Nanobody variants against a DUF1971 domain-containing protein

The target is a DUF1971 domain-containing protein from Pseudomonadota.

Target sequence: MTAPYKSTPQFTENSLPDALRNAHNTKEGVWGLLVVEEGTVRLVFHDPARTIHVRPDQPAVIPPQAIHHVEIDGPMRMHVEFYQSEPSPPVA

Starting nanobody, numbered sequentially along the chain: EVQLVESGGGLVQPGGSLRLSCAASGFDFDDYFMSWVRQAPGKGLEWVATIFGDDIMIDYVDSVKGRFTISRDNAKKSLYLQMNSLRAEDTAVYYCAKDLISDNPSYYRGQGTLVTVSS

The predicted pose of the binder on its target:
Amino acid sequence: MTAPYKSTPQFTENSLPDALRNAHNTKEGVWGLLVVEEGTVRLVFHDPARTIHVRPDQPAVIPPQAIHHVEIDGPMRMHVEFYQSEPSPPVA
Amino acid sequence: EVQLVESGGGLVQPGGSLRLSCAASGFDFDDYFMSWVRQAPGKGLEWVATIFGDDIMIDYVDSVKGRFTISRDNAKKSLYLQMNSLRAEDTAVYYCAKDLISDNPSYYRGQGTLVTVSS
């Protein structure tokens, strides 16, 4: 798995910015990886509509330009990593 | 400590332009979402625009798309808002915000800069 070229700081349920909680997307060519350190969050894609419950052992890949948002579901810690190619999380 | 200082506001006629600046210090500026919000007289805060990275994510409220441009200069730790084709409804105090959380008042913002659009 390659290293990300950019990462956000860690967020909690009290510090997750509006930008991630409302519909948004990355530019062409930029992949996201939603990493949960504690708790769970819901990753909601808009087209096609799909909800993924992201847990600490299951980081979620966000394709370039995919419209999505994050919903908070109780206490959590998370961050987002950005890649210039599709990340390949460990298969464990 | 986080500090955000807005400037560049003023009185301008409809159709005019202004460029707002926000000087940031006390945090790793290039690692955070930066936003502009505004508050018109007697109204609540309205989100205007957000930027992350140089261009990883940029978004605007619909009412300013095509007229306003958000940008940042990470070397100068500065956030900008170029406002063109200004209208009376753009009159507001404009604030720069780090990691905007509009439903939680604990987010960081500066003191604001007043933009008045009036004939």

All structures and binding effects here are computed predictions, not measurements.

The first candidate carries D99W in CDR3, where the binder's aspartate only grazes target P17. It is predicted to bind more weakly than the starting design, which remains the baseline. W99 lies against target P9, F11 and P17 and hydrogen bonds to the backbone of target S15, but binder Y32 loses its contact with P9. The bulky indole may win its place by displacing a useful neighbour.

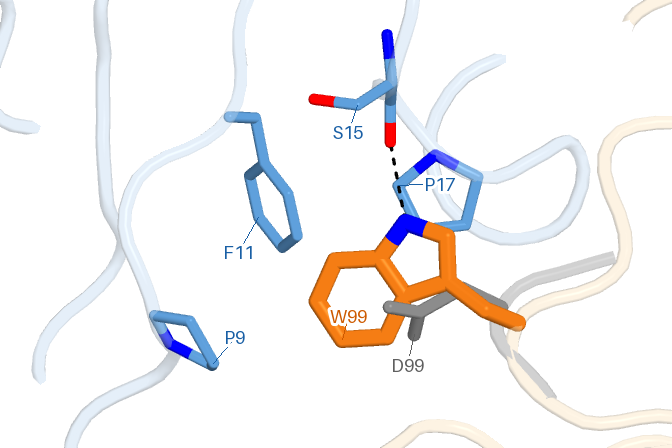
D99W beside target P9, F11, S15 and P17, with the old side chain in gray, the new one in orange and target residues in blue. Throughout, dashed lines are the polar contacts of just the one model drawn; the text goes by what most predictions agree on, which may be fewer bonds.

L100I alters a CDR3 leucine whose backbone hydrogen bonds to the backbone of target D18. The mutation is predicted to be neutral and is not kept. I100 makes the same bond, which needs no particular side chain. Binder I101 loses contact with target L16, apparently at little cost.

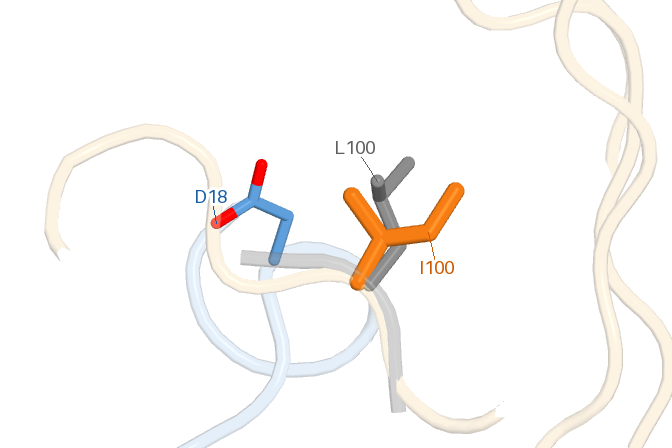
L100I next to target D18.

In CDR2, I56N replaces an isoleucine that rests against target Y5, K6 and F82 and shares a backbone hydrogen bond with target K27. This candidate is expected to be a much weaker binder and is dropped. It cannot be placed reliably on the target, so its contacts are uncertain. A polar amide is probably a poor substitute for hydrocarbon among these aromatic rings and the lysine's aliphatic stem.

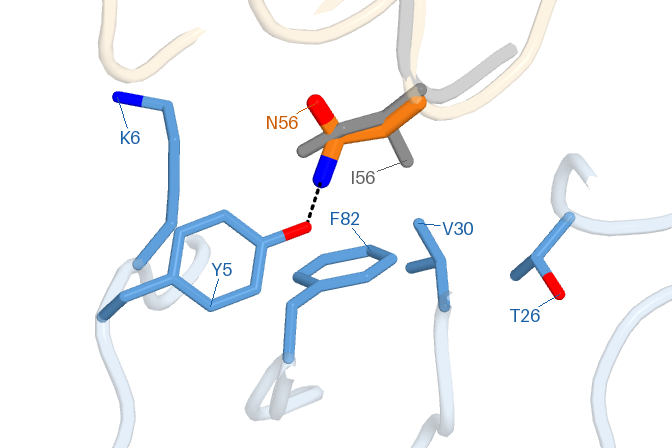
I56N among target Y5, K6, T26, V30 and F82.

D55S removes a CDR2 aspartate that lies against target K27 and forms a salt bridge with it. Predicted affinity is about the same, and the baseline keeps D55. The serine hardly reaches K27. The lost salt bridge may be worth little because water competes well for charged groups at a protein surface.

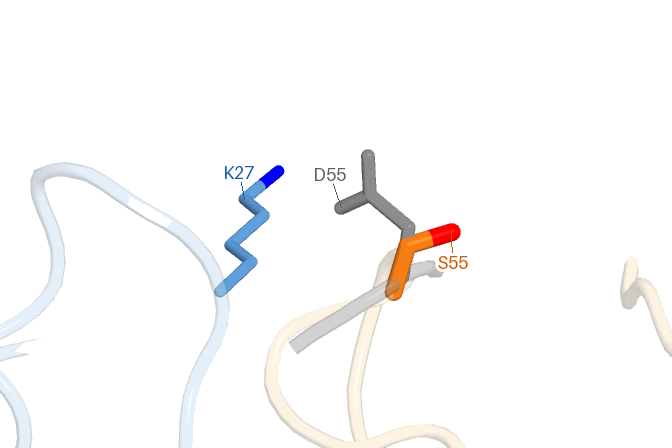
D55S beside target K27.

D99K reverses the charge of the CDR3 aspartate that brushes target P17. It ranks far worse and is set aside. No dependable binding pose emerges. Lysine may bring an unpaired charge close to nonpolar target F11 and P17. Since tryptophan also ranks worse here, the position may need a short side chain, or the aspartate may help shape CDR3.

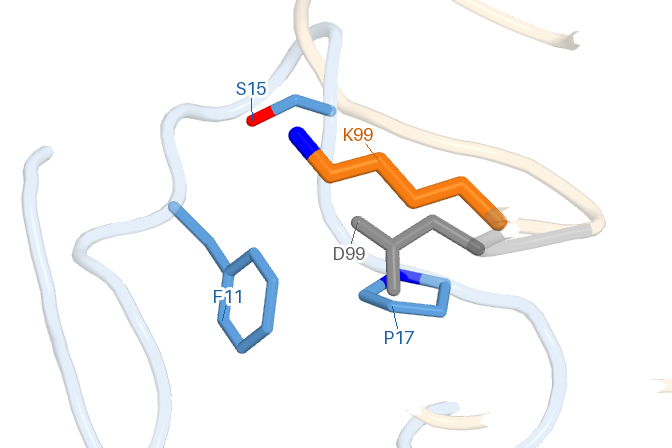
D99K laid onto the baseline's pose, with target F11, S15 and P17.

The next candidate, I101T, changes a CDR3 isoleucine in contact with target S15 and L16. It is expected to leave affinity essentially unchanged, so I101 stays. The smaller, more polar threonine settles against target P17 instead, and one contact along this loop seems about as useful as another.

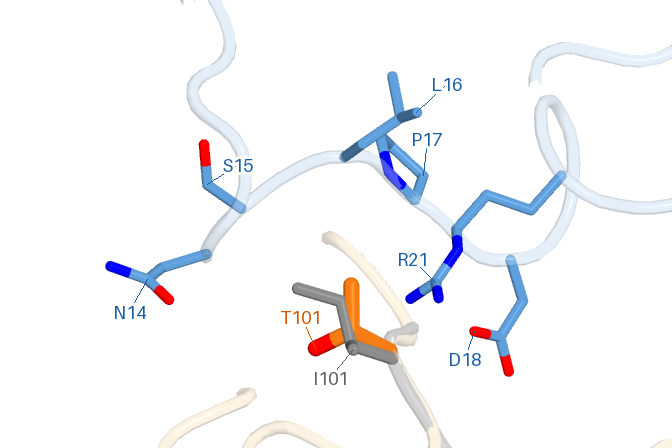
I101T with target N14, S15, L16, P17, D18 and R21.

L100D puts an acid in place of the leucine whose main chain pairs with target D18. The mutation is predicted to be deleterious and is discarded. D100 touches target P17 and D18 and hydrogen bonds to the backbones of D18 and A19, while binder M57 gains contact with target A19. However, binder D103 leaves target D18 and R21, and binder N104 loses its hydrogen bond to the backbone of target N14. An added negative charge near D18 may rearrange CDR3 at a cost greater than the local gains.

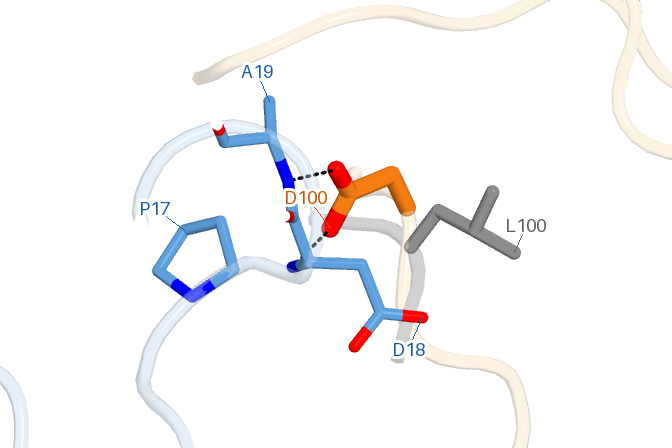
L100D alongside target P17, D18 and A19.

In CDR1, F33V shrinks a phenylalanine that sits on A19 and L20 of a target helix. The candidate is predicted to bind far more weakly, and F33 is retained. Its modelled pose is too uncertain to read contacts from. Valine is still hydrophobic, so the likely problem is that it lacks the ring's reach and broad surface.

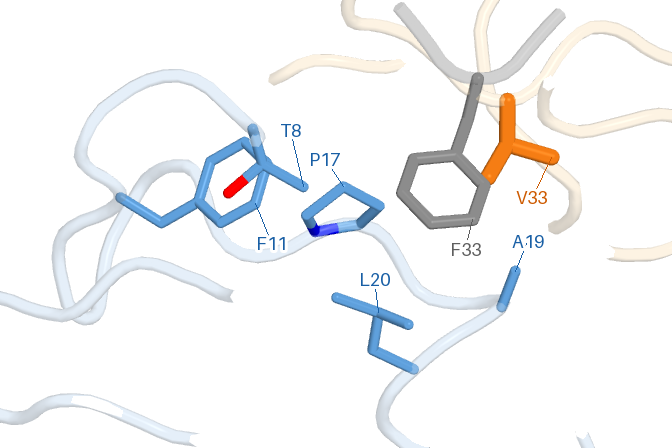
F33V near target T8, F11, P17, A19 and L20.

D103N neutralizes a CDR3 aspartate that forms a salt bridge with target R21 but also lies near the like charge of target D18. It ranks level with the baseline and is not adopted. N103 has no persistent contact with the target. Losing an attraction and a repulsion together may roughly cancel out.

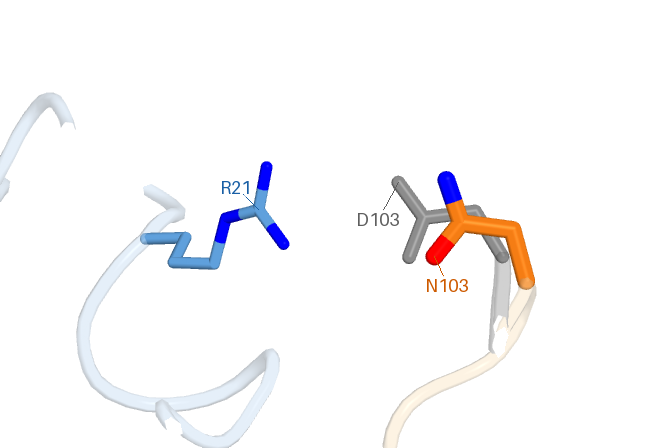
D103N beside target R21.

M57I exchanges a CDR2 methionine that leans on target H24 and T26. This candidate is predicted to bind more tightly and becomes the baseline. I57 keeps those contacts and also reaches target F82, although the hydrogen bond from binder N104 to target N14 disappears. Isoleucine branches close to the backbone and is less flexible than methionine, which probably helps it fill the space by F82 with less loss of freedom.

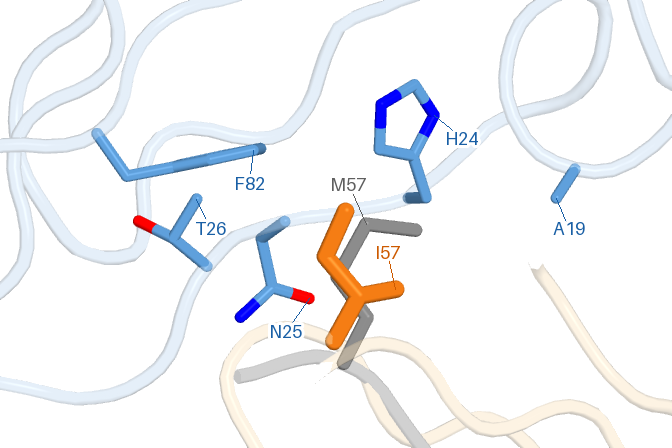
M57I with target A19, H24, N25, T26 and F82.

I57L swaps that isoleucine, in contact with target H24, T26 and F82, for its isomer. The mutation is expected to reduce affinity, so I57 stays. L57 holds only H24, and the return of the bond between binder N104 and target N14 does not compensate. With size and hydrophobicity nearly equal, shape is the likely cause: neither leucine nor methionine engages F82 as isoleucine does.

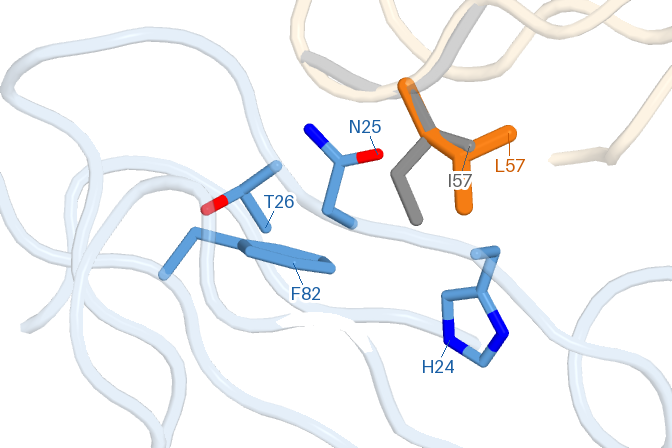
I57L with target H24, N25, T26 and F82.

L100Y introduces an aromatic ring at the CDR3 leucine that meets target D18 through a backbone hydrogen bond. It is predicted to be beneficial and joins M57I in the baseline. Y100 preserves the bond and also rests against D18. Elsewhere, binder F33 gains contact with target F11, and binder N104 regains its bond to target N14. The ring may help both directly and by settling the surrounding loops.

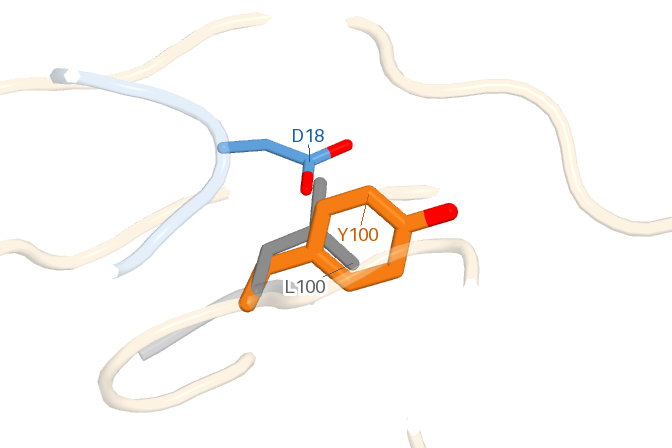
L100Y next to target D18.

I56L moves the branch point of the CDR2 side chain nestled against target Y5, K6 and F82. The candidate ranks worse and is not carried forward. L56 keeps these contacts and the backbone bond to target K27, and adds target V30, so the contacts alone do not explain the result. Taken with I56N, it suggests that the site prefers isoleucine's shape as well as its nonpolar character.

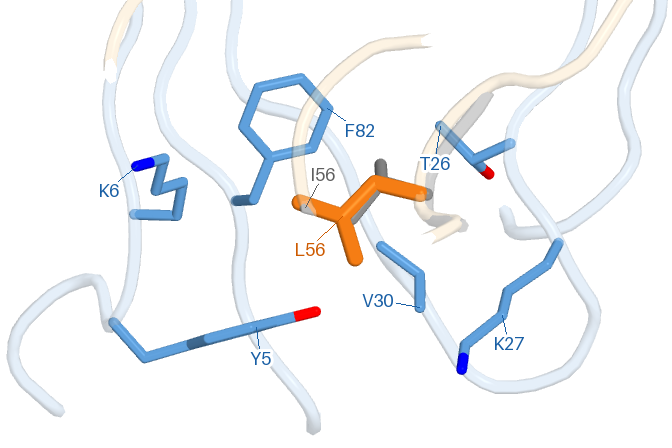
I56L among target Y5, K6, T26, K27, V30 and F82.

S106R lengthens a CDR3 serine that only skims target N14. No appreciable change in affinity is predicted, and the serine remains. R106 does lie against N14, but ordering a long, flexible side chain at the edge of the interface may cost as much as the contact provides.

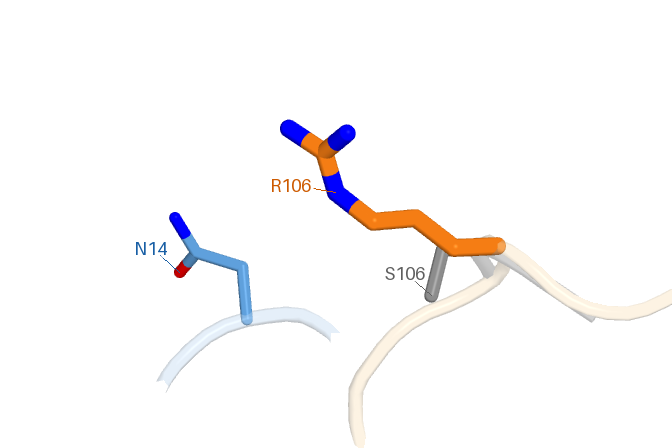
S106R beside target N14.

Back in CDR1, Y32L replaces a tyrosine resting on target P9. The result is expected to be a weaker binder, and the baseline stands. L32 still touches P9, and binder F33 picks up target T8, so no lost contact accounts for the decline. Proline often stacks favorably on an aromatic face, which leucine cannot offer.

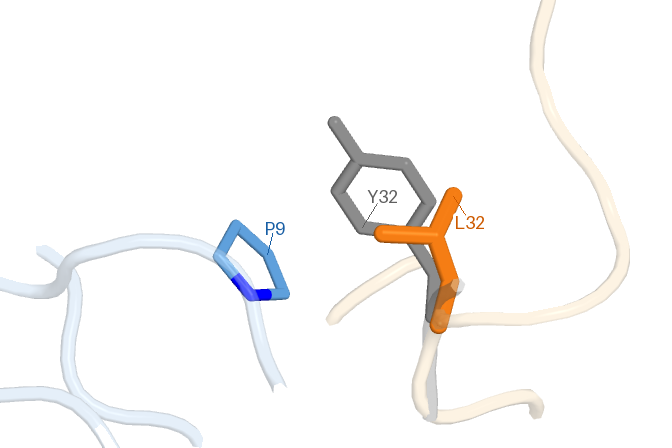
Y32L against target P9.

Y32H substitutes an imidazole for the same tyrosine ring on target P9. This mutation is expected to enhance affinity and enters the baseline. H32 keeps the P9 contact, binder I56 gains target T26, and binder Y100 no longer packs against target D18. A smaller aromatic ring may preserve the stacking that leucine lacks while letting the binder seat a little differently, though the contacts do not settle this.

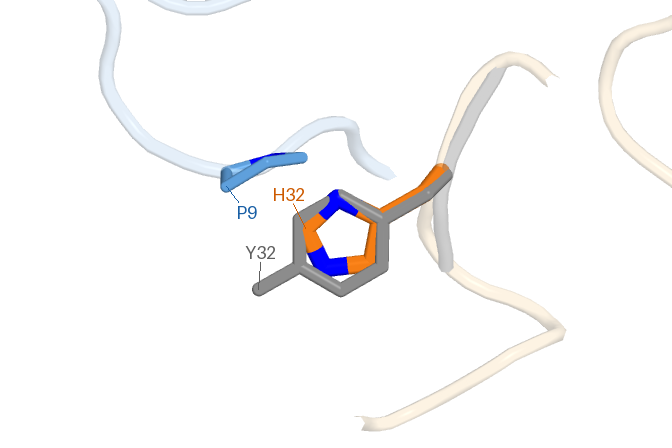
Y32H against target P9.

S102R changes a CDR3 serine that hydrogen bonds to target D18 through both backbone and side chain. It is predicted to be neutral and is left out. R102 retains only the backbone bond and forms no salt bridge with D18, despite the opposite charge. Binder D103 loses both its pairing with target R21 and its unfavorable approach to D18, changes that may offset each other.

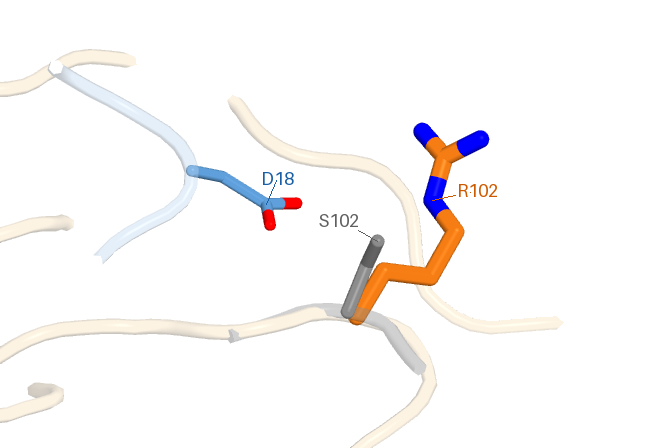
S102R next to target D18.

S102Y places a large ring at that same serine, the hydrogen-bond partner of target D18. The candidate ranks about the same as the baseline, which keeps S102. Again the backbone bond survives, while the side-chain bond and the salt bridge from binder D103 to target R21 are lost. Tolerance of such different residues suggests that the main chain matters most here.

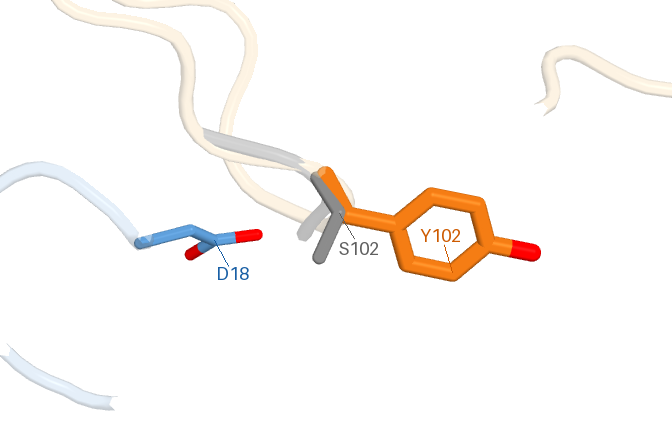
S102Y next to target D18.

Y100I takes the ring away from the CDR3 tyrosine, which now contacts target D18 only backbone to backbone. It is predicted to bind more weakly, so Y100 is kept. I100 maintains that bond, but binder F33 trades target F11 for P17, binder I56 loses target T26, and binder N104 loses its bond to target N14. This fits the earlier tie between isoleucine and leucine, and suggests that tyrosine acts mainly by supporting contacts elsewhere.

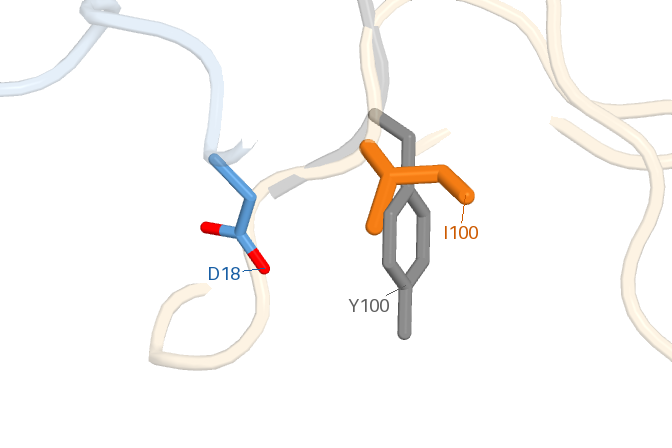
Y100I next to target D18.

The best design overall carries Y32H, M57I and L100Y. It ranks far better than the start, and its interface is predicted with confidence.

Final sequence: EVQLVESGGGLVQPGGSLRLSCAASGFDFDDHFMSWVRQAPGKGLEWVATIFGDDIIIDYVDSVKGRFTISRDNAKKSLYLQMNSLRAEDTAVYYCAKDYISDNPSYYRGQGTLVTVSS

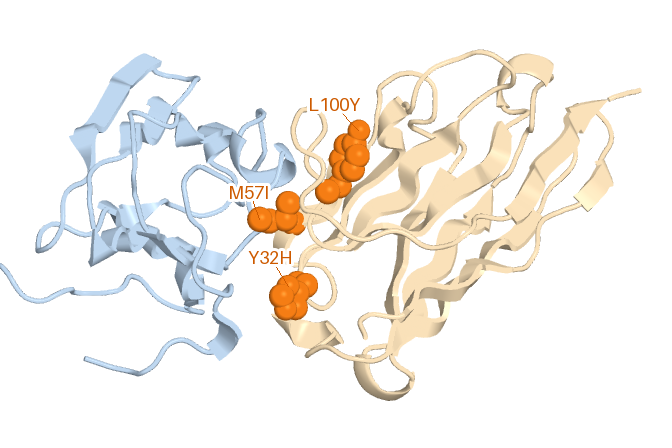
The final complex, with the target in pale blue, the binder in pale orange and the side chains that differ from the start as orange spheres.

Against this target, the predictions favor closely fitted nonpolar and aromatic side chains. In CDR2, they favor isoleucine at binder position 56, against target Y5, K6, T26 and F82, and at 57, against target H24, T26 and F82. In CDR1, they favor phenylalanine at 33, spanning target F11, A19 and L20, and an aromatic ring at 32 on target P9, with histidine the best of those tried. In CDR3, they favor the short aspartate at 99 by target P17 and tyrosine at 100, with the backbones of 100 and 102 bonding to target D18. Binder D30, D31 and F52 also meet target K6 in the model, but their importance is untested.

The predictions disfavor leucine at binder positions 32, 56 and 57, a polar amide at 56, a small side chain at 33, tryptophan or lysine at 99, and an acid at 100. Positions 55, 101, 102, 103 and 106 tolerate the mutations tried without gaining from them, and the salt bridges to target K27 and R21 each appear dispensable. Extra contacts alone do not ensure better predicted affinity, which seems to depend more on a side chain fitting its site while preserving the interactions around it.